The target is a bacterial DUF6036 domain-containing protein.

Target sequence: MLNRLKDVFESFQKHEVRYIVIGGIAAVLYGVPRATFDLDILIEASPENTQHLLDALLDAGIGTASLTNVDEILSNEITIFKDRVRIDVQTSTPGLRFQDAWNRRTTLEYQGQSFYVVSREDLISSKKAAGRDVDLHDVRLLQLPIKEDDV

Starting binder sequence: MEMEIEKKGGTYKVEIEFKKDENGRRKINYKFYDEDGDELFKVAYSLPDPNISLDNEESVKEIEEEAEKQFDYYYYFYLR

Co-folded model of the target and the binder:
Amino acid sequence: MLNRLKDVFESFQKHEVRYIVIGGIAAVLYGVPRATFDLDILIEASPENTQHLLDALLDAGIGTASLTNVDEILSNEITIFKDRVRIDVQTSTPGLRFQDAWNRRTTLEYQGQSFYVVSREDLISSKKAAGRDVDLHDVRLLQLPIKEDDV
Amino acid sequence: MEMEIEKKGGTYKVEIEFKKDENGRRKINYKFYDEDGDELFKVAYSLPDPNISLDNEESVKEIEEEAEKQFDYYYYFYLR
Repeated sequence: MLNRLKDVFESFQKHEVRYIVIGGIAAVLYGVPRATFDLDILIEASPENTQHLLDALLDAGIGTASLTNVDEILSNEITIFKDRVRIDVQTSTPGLRFQDAWNRRTTLEYQGQSFYVVSREDLISSKKAAGRDVDLHDVRLLQLPIKEDDV
Repeated sequence: MEMEIEKKGGTYKVEIEFKKDENGRRKINYKFYDEDGDELFKVAYSLPDPNISLDNEESVKEIEEEAEKQFDYYYYFYLR
């Protein structure tokens, strides 16, 4: 699961991409037990950062990044790269401003790779705002005490 | 192509465009409209699968399911 994304996160770090992991993978990282393989990220919607993102995706072997460009990504709320993994890149997301989320971001580590994840509090707020049954289920689990020492 | 998505209190139109770049690669663009016909948001979808086609019933189903998924998220956060 996260091993299949390691090259992507290494490339994001190498290319200095400003991104925040959100959605299902963020919930899994906070201990919500569910299977998910889609990477959802919120990015800083600037031309420079978006070019860094495209360069990083290509270096990580996400060849569908060659099918788009900076201007196209910035003109859409969501750009979906369906490749060896699915990566949904959001330039905006409900309930969350990039700069605020960036200032509150959590750095998590998996097998020596660090990555930026939305804070637990921001994840809860975003899921409450979305209000779907699956989101509210995640909120219940995110608000439970977690035995992180056992993980 | 076009499709409609029904929610409580309204019907919302989605325009779906297939595009080919100069190299023949395929993209699907979704454009979502409010009940007054004003644009709400857009989703760009880059597909390496050369078999996606409006003439293929399975492809149309997948395209429509993706549109419904993206609209559900937007609707429950921004429109209610």

All structures and binding effects described here are computer predictions, not measurements.

## Mutant 1

Q: What does Y73→W do in the binder's helix?

A: It is predicted to be tolerated, and the starting design remains the incumbent. Tyrosine hydrogen-bonds to target T93 and touches P94, A130 and R132. Tryptophan keeps only P94 of these but reaches target I78, while binder R80 gains a hydrogen bond to the target's A130 backbone. Gains and losses may cancel.

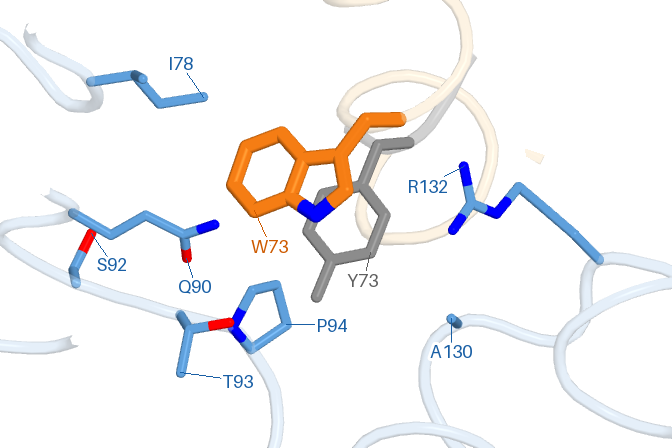
Y73→W, with the old side chain gray, the new one orange, and target residues including I78, T93 and P94 blue. Dashes in these pictures mark polar contacts in a single prediction; only those that persist from model to model count as bonds in the text.

## Mutant 2

Q: How does L47→M fare on the binder's fourth strand?

A: Predicted binding hardly changes, so leucine stays. Leucine rests against target K82, whereas the more flexible methionine only grazes T64, L67 and K82, apparently adding nothing useful.

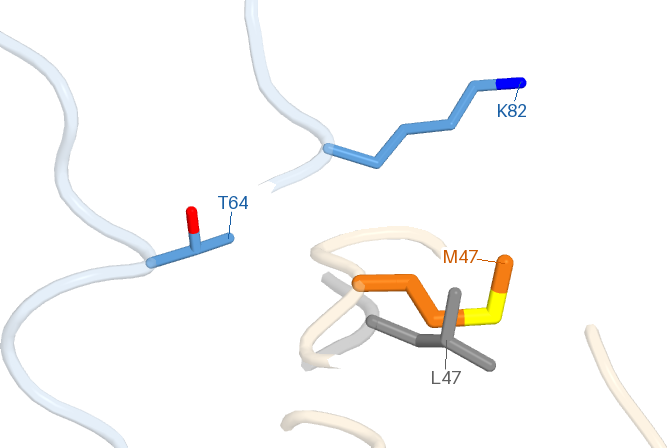
L47→M beside target T64 and K82.

## Mutant 3

Q: What follows from R25→K on the binder's third strand?

A: The substitution is predicted to be neutral and is not kept. Lysine preserves the charge and the contact with target L67 but loses the hydrogen bond to S66. Binder Y73 also parts from target A130 and R132. None of the lost contacts seems essential.

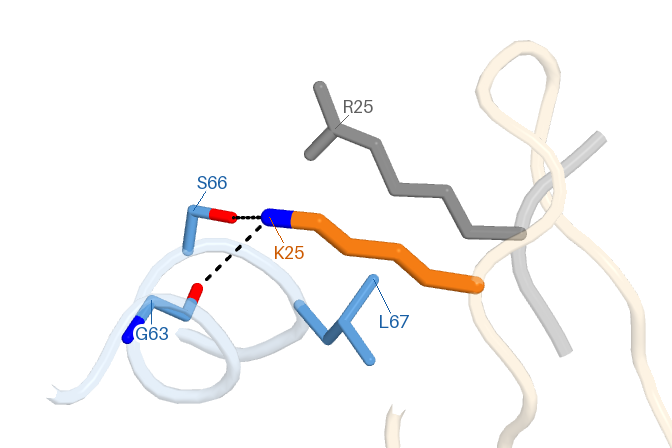
R25→K with target G63, S66 and L67.

## Mutant 4

Q: What is the effect of K42→Y on the binder's fourth strand?

A: It is predicted to be severely damaging, and the incumbent stands. Lysine hydrogen-bonds to the backbone of target S75 and pairs its own backbone with target E77. The mutant cannot be placed reliably on the target, so the cause is uncertain; lost charge and added bulk are both candidates.

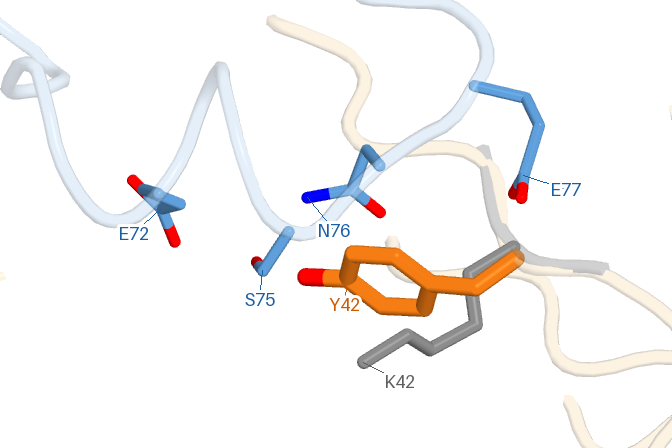
K42→Y laid onto the earlier design's pose, near target E72, S75, N76 and E77.

## Mutant 5

Q: Further along that strand, what does A44→Y do?

A: Predicted binding falls sharply, so alanine stays. It lies against target T79 while its backbone hydrogen-bonds to I78 and I80, as neighbouring strands do in a sheet. No trustworthy bound arrangement emerges for tyrosine. Its ring may be too large to let the strands meet.

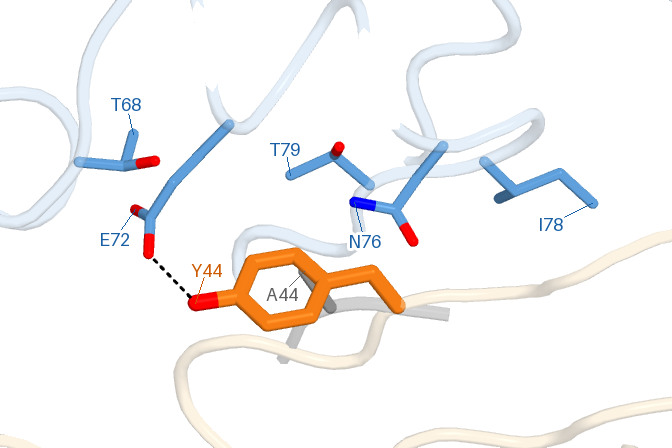
A44→Y among target T68, E72, N76, I78 and T79.

## Mutant 6

Q: How does the binder respond to K42→Q?

A: Glutamine is predicted to diminish binding and is discarded. The modelled complex is too uncertain to show what becomes of lysine's bonds to target S75 and E77. Since glutamine is slender but neutral, bulk alone seems unlikely to explain this position's sensitivity.

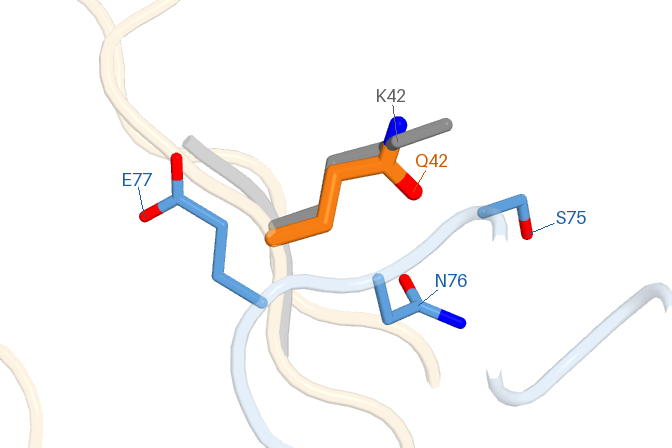
K42→Q next to target S75, N76 and E77.

## Mutant 7

Q: What happens with S46→L on the binder's fourth strand?

A: Leucine is predicted to boost binding greatly, and this mutant becomes the incumbent. Serine touches target L67 and pairs with the I80 backbone. Leucine retains both, adds packing against target T68, T79 and F81, and extends the backbone pairing to K82. It probably fills a largely nonpolar hollow that the small, polar serine leaves empty.

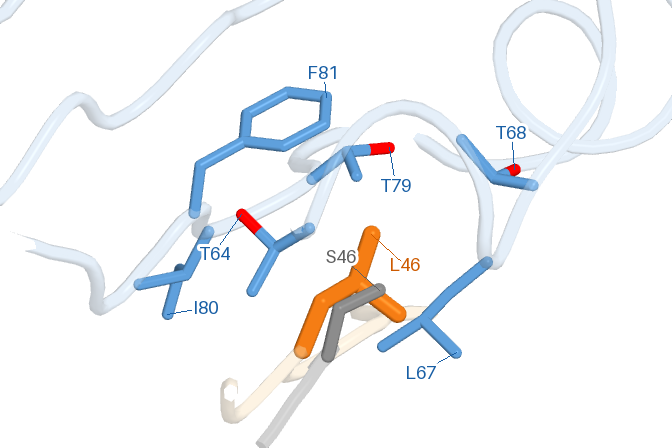
S46→L amid target L67, T68, T79, I80 and F81.

## Mutant 8

Q: With L46 in place, what does P48→N do in the binder loop after that strand?

A: It is predicted to be advantageous and joins the incumbent. Proline touches target T64 and D83 but has no backbone NH to donate. Asparagine forms a backbone hydrogen bond with target K82 and also hydrogen-bonds to D83, plausibly securing the end of the paired strands. Contacts shift elsewhere too, with binder R25 moving from target S66 toward G63 and T64.

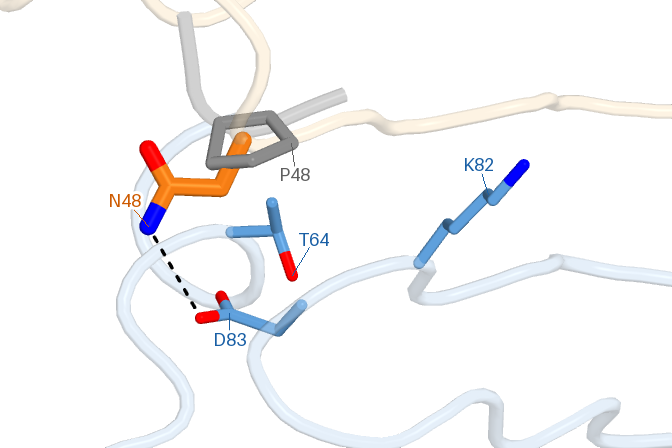
P48→N alongside target T64, K82 and D83.

## Mutant 9

Q: How does F77→N fare near the end of the binder's helix?

A: The prediction is essentially unchanged, and phenylalanine stays. Its ring touches target P94 and A129, whereas asparagine reaches only P94. A large hydrophobic group therefore appears optional here.

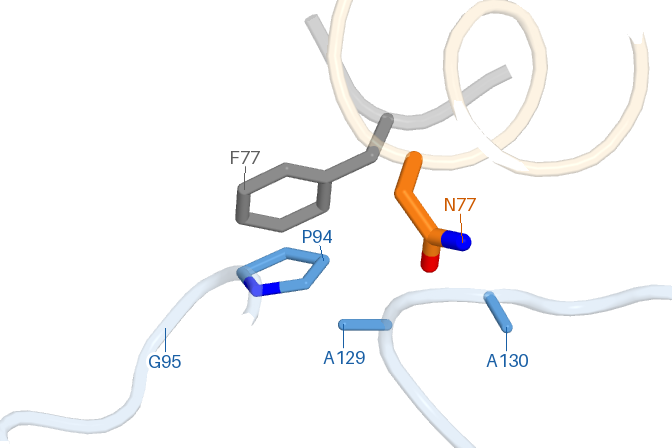
F77→N near target P94, G95, A129 and A130.

## Mutant 10

Q: What does R25→K do in a binder carrying L46 and N48?

A: Again it is predicted to be tolerated, without displacing the incumbent. Both side chains lie against target G63, T64 and L67. Only arginine hydrogen-bonds to the G63 backbone, a bond that seems to count for little.

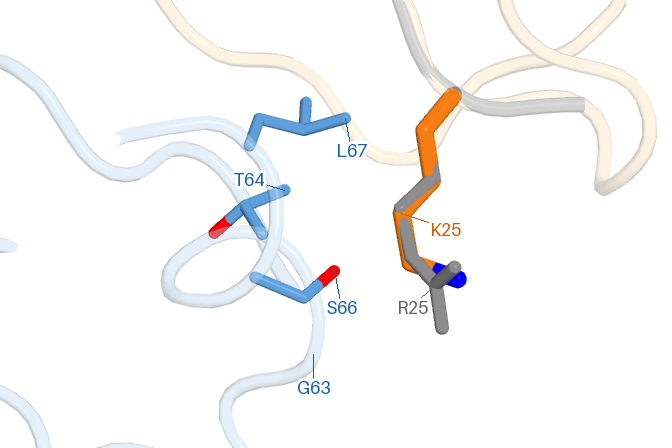
R25→K beside target G63, T64, S66 and L67.

## Mutant 11

Q: What comes of L46→Y in the binder?

A: This substitution is predicted to be damaging, so leucine is retained. Tyrosine keeps the backbone pairing and most of the packing, losing target T64 but adding hydrogen bonds to T68 and E72. Meanwhile binder K27 loses its bond to target L67, and binder L47 leaves target K82. The larger ring may unsettle its neighbours by more than its new bonds repay.

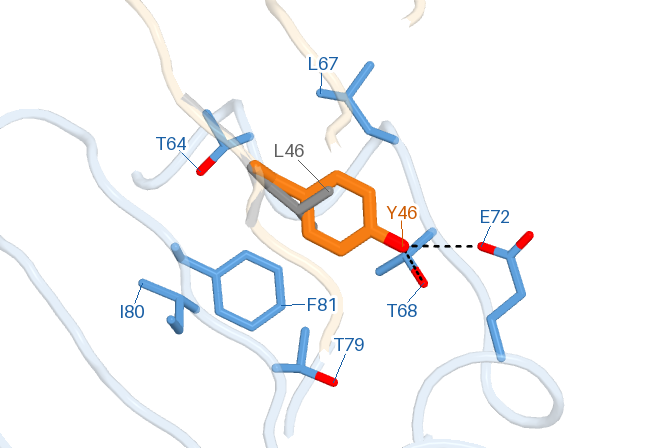
L46→Y among target T64, L67, T68, E72 and F81.

## Mutant 12

Q: How does L47→E affect the binder?

A: Glutamate is predicted to diminish binding and is dropped. Like leucine it touches target K82, but it forms no salt bridge there, and the existing bridge from binder E62 to that lysine disappears. A second acid may disrupt an established charge pair, and glutamate is also less suited to a strand.

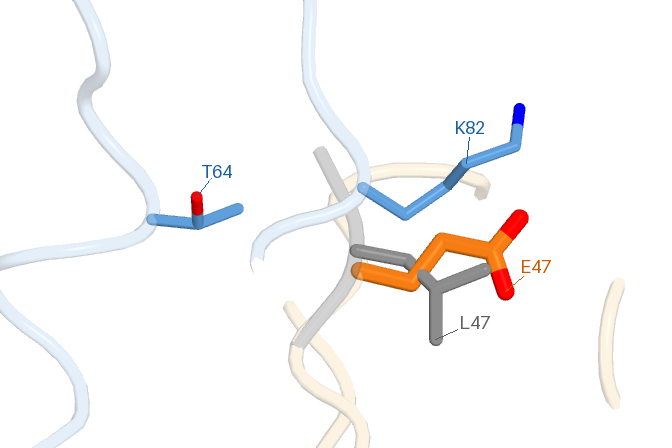
L47→E with target T64 and K82.

## Mutant 13

Q: What is the result of F41→H on the binder's fourth strand?

A: Little changes in predicted binding, and the incumbent holds. Either ring leans on target E77, with some reshuffling of contacts elsewhere. This spot appears to accept a smaller, more polar ring.

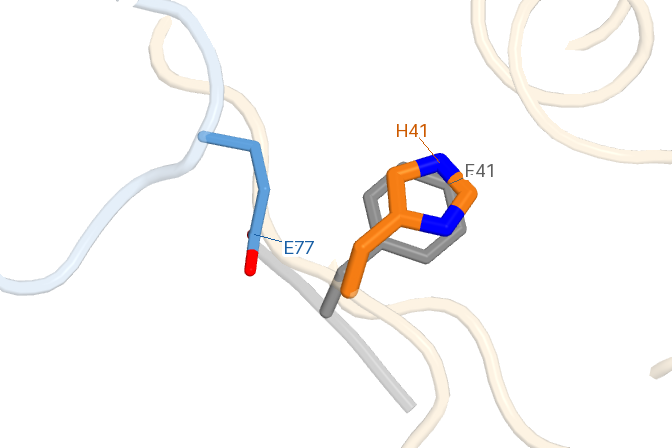
F41→H next to target E77.

## Mutant 14

Q: What does the binder substitution A44→S do?

A: Serine is predicted to be tolerated but is not adopted. Alanine's contact with target T79 goes, as does a hydrogen bond from binder K42 to target S75. The backbone bonds to target I78 and I80 survive, and they are probably what matters most here.

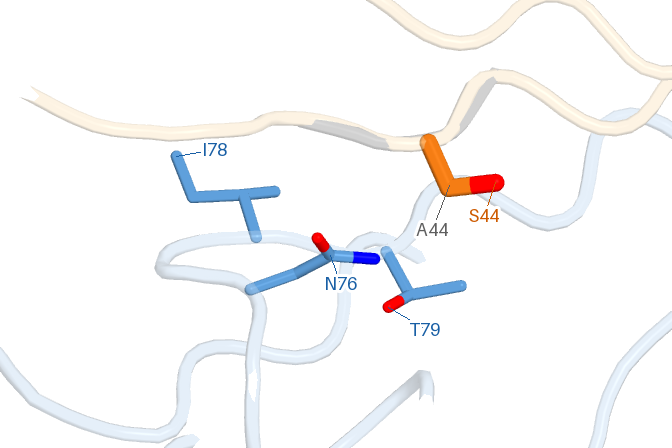
A44→S beside target N76, I78 and T79.

## Mutant 15

Q: How does Y76→Q fare in the binder's helix?

A: It is predicted to boost binding, making this the new incumbent. Tyrosine sits against target G131 and R132, while glutamine merely brushes A129, A130 and G131, so local contacts do not explain the gain. Elsewhere, binder Q70 meets target I78, and binder K42 and Y74 gain hydrogen bonds to target E77, although binder Y73 and F77 lose hold of target T93 and A129 respectively. Removing the ring may let the helix settle differently.

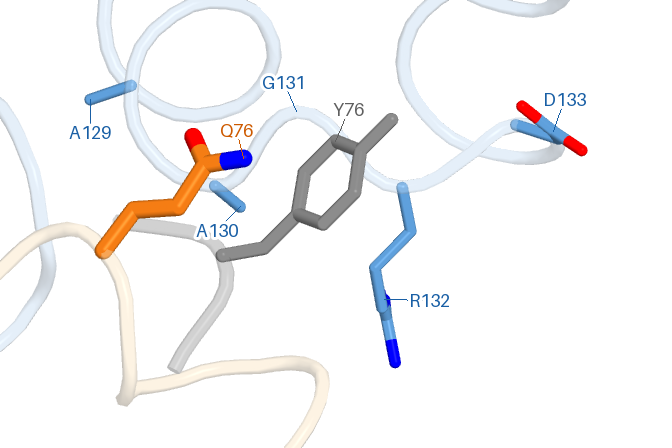
Y76→Q near target A129, A130, G131 and R132.

## Mutant 16

Q: With Q76 carried forward in the binder, what does A44→V do?

A: The predicted effect is neutral, so alanine remains. Valine preserves the backbone pairing and the contact with target T79, and also reaches E72 and N76. However, binder L46 loses touch with target T79. A modest increase in size seems to fit without net benefit.

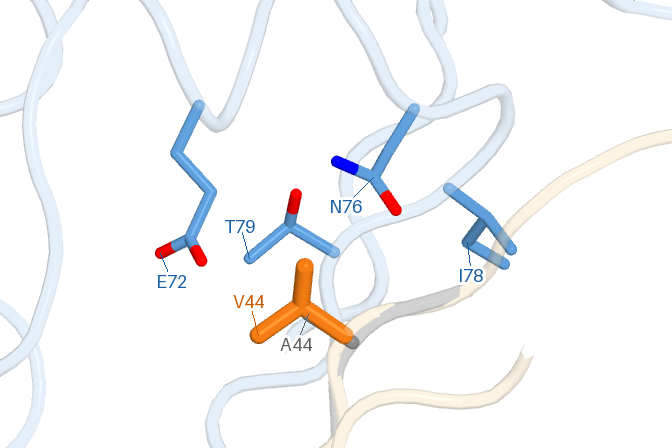
A44→V among target E72, N76, I78 and T79.

## Mutant 17

Q: What happens when R25→S shortens this binder side chain and removes its charge?

A: It is predicted to be tolerated, leaving the incumbent unchanged. Serine still touches target L67 but no longer reaches G63 or T64, and binder D21, L46 and L47 also shed some packing. Neither length nor charge appears necessary at position 25.

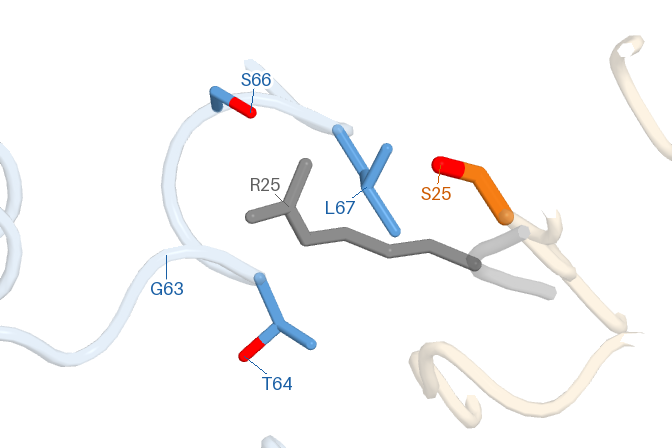
R25→S with target G63, T64, S66 and L67.

## Mutant 18

Q: How does A44→S behave in the binder that carries Q76?

A: Predicted binding is again about level, and serine is not kept. Pairing with target I78 and I80 persists without the T79 contact. A salt bridge from binder K69 to target D38 also disappears, at no evident cost.

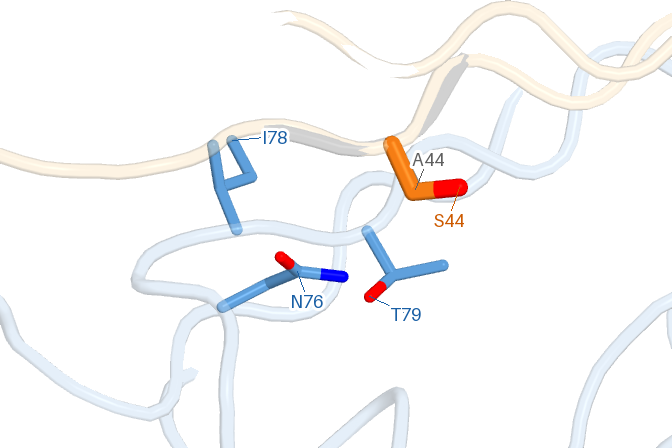
A44→S alongside target N76, I78 and T79.

## Mutant 19

Q: What is the effect of K42→N in the binder?

A: Asparagine is predicted to be damaging, so lysine stays. The bonds to target E77 and the contact with N76 remain, but the shorter side chain misses S75. In the helix, binder Q70, D72 and Y73 lose contacts as well. Every replacement tried here removes a positive charge near target E72 and E77, which suggests that lysine's charge, perhaps with its reach, is important.

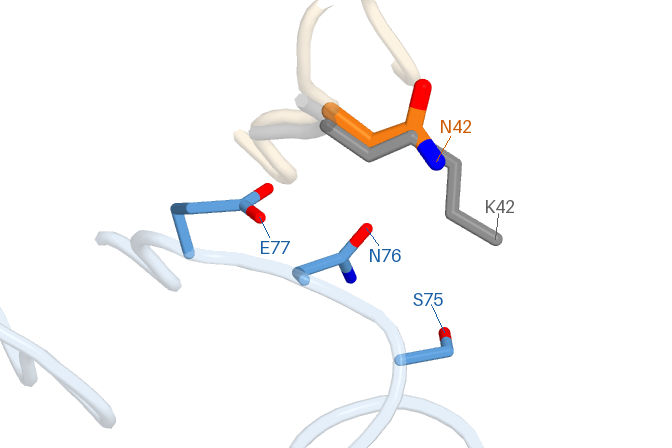
K42→N beside target S75, N76 and E77.

## The resulting design

The best design carries S46→L, P48→N and Y76→Q and is predicted to bind far better than the starting binder, with a confidently modelled interface.

Final sequence: MEMEIEKKGGTYKVEIEFKKDENGRRKINYKFYDEDGDELFKVAYLLNDPNISLDNEESVKEIEEEAEKQFDYYYQFYLR

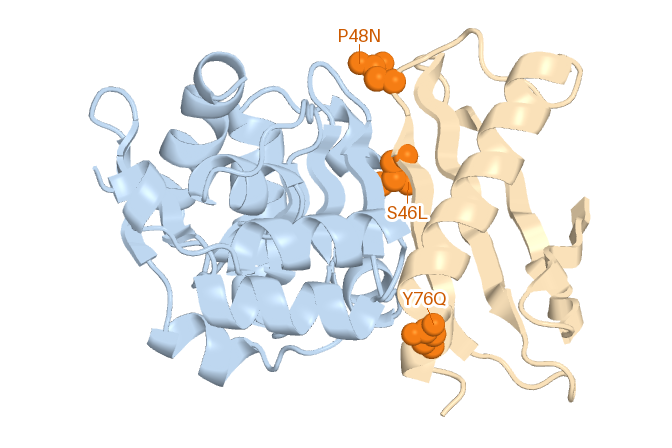
The whole final complex, with the target pale blue, the binder pale orange, and side chains that differ from the start as orange spheres.

## What this target wants

The predictions favor a binder whose residues 42, 44, 46 and 48 pair through their backbones with the target from E77 to K82. Leucine is the best residue tried at binder position 46, where it packs among target L67, T68, T79 and F81; serine seems too small and tyrosine too large. Along the same stretch of the binder, the predictions favor lysine at 42, a small residue such as alanine, serine or valine at 44, a nonpolar one at 47, and asparagine over proline at 48.

The binder's helix supplies a second surface, with Y73 and Y74 against target Q90 and P94, and salt bridges from binder E62 and E66 to target K82 and R86. Glutamine is preferred to tyrosine at binder position 76, while positions 25, 41, 73 and 77 accept the substitutions tried without improving.

The predictions argue against replacing binder K42, placing tyrosine at 44 or 46, or putting glutamate at 47. Overall, they favor side chains that fit while preserving the strand pairing, and extra hydrogen bonds alone do not ensure a gain.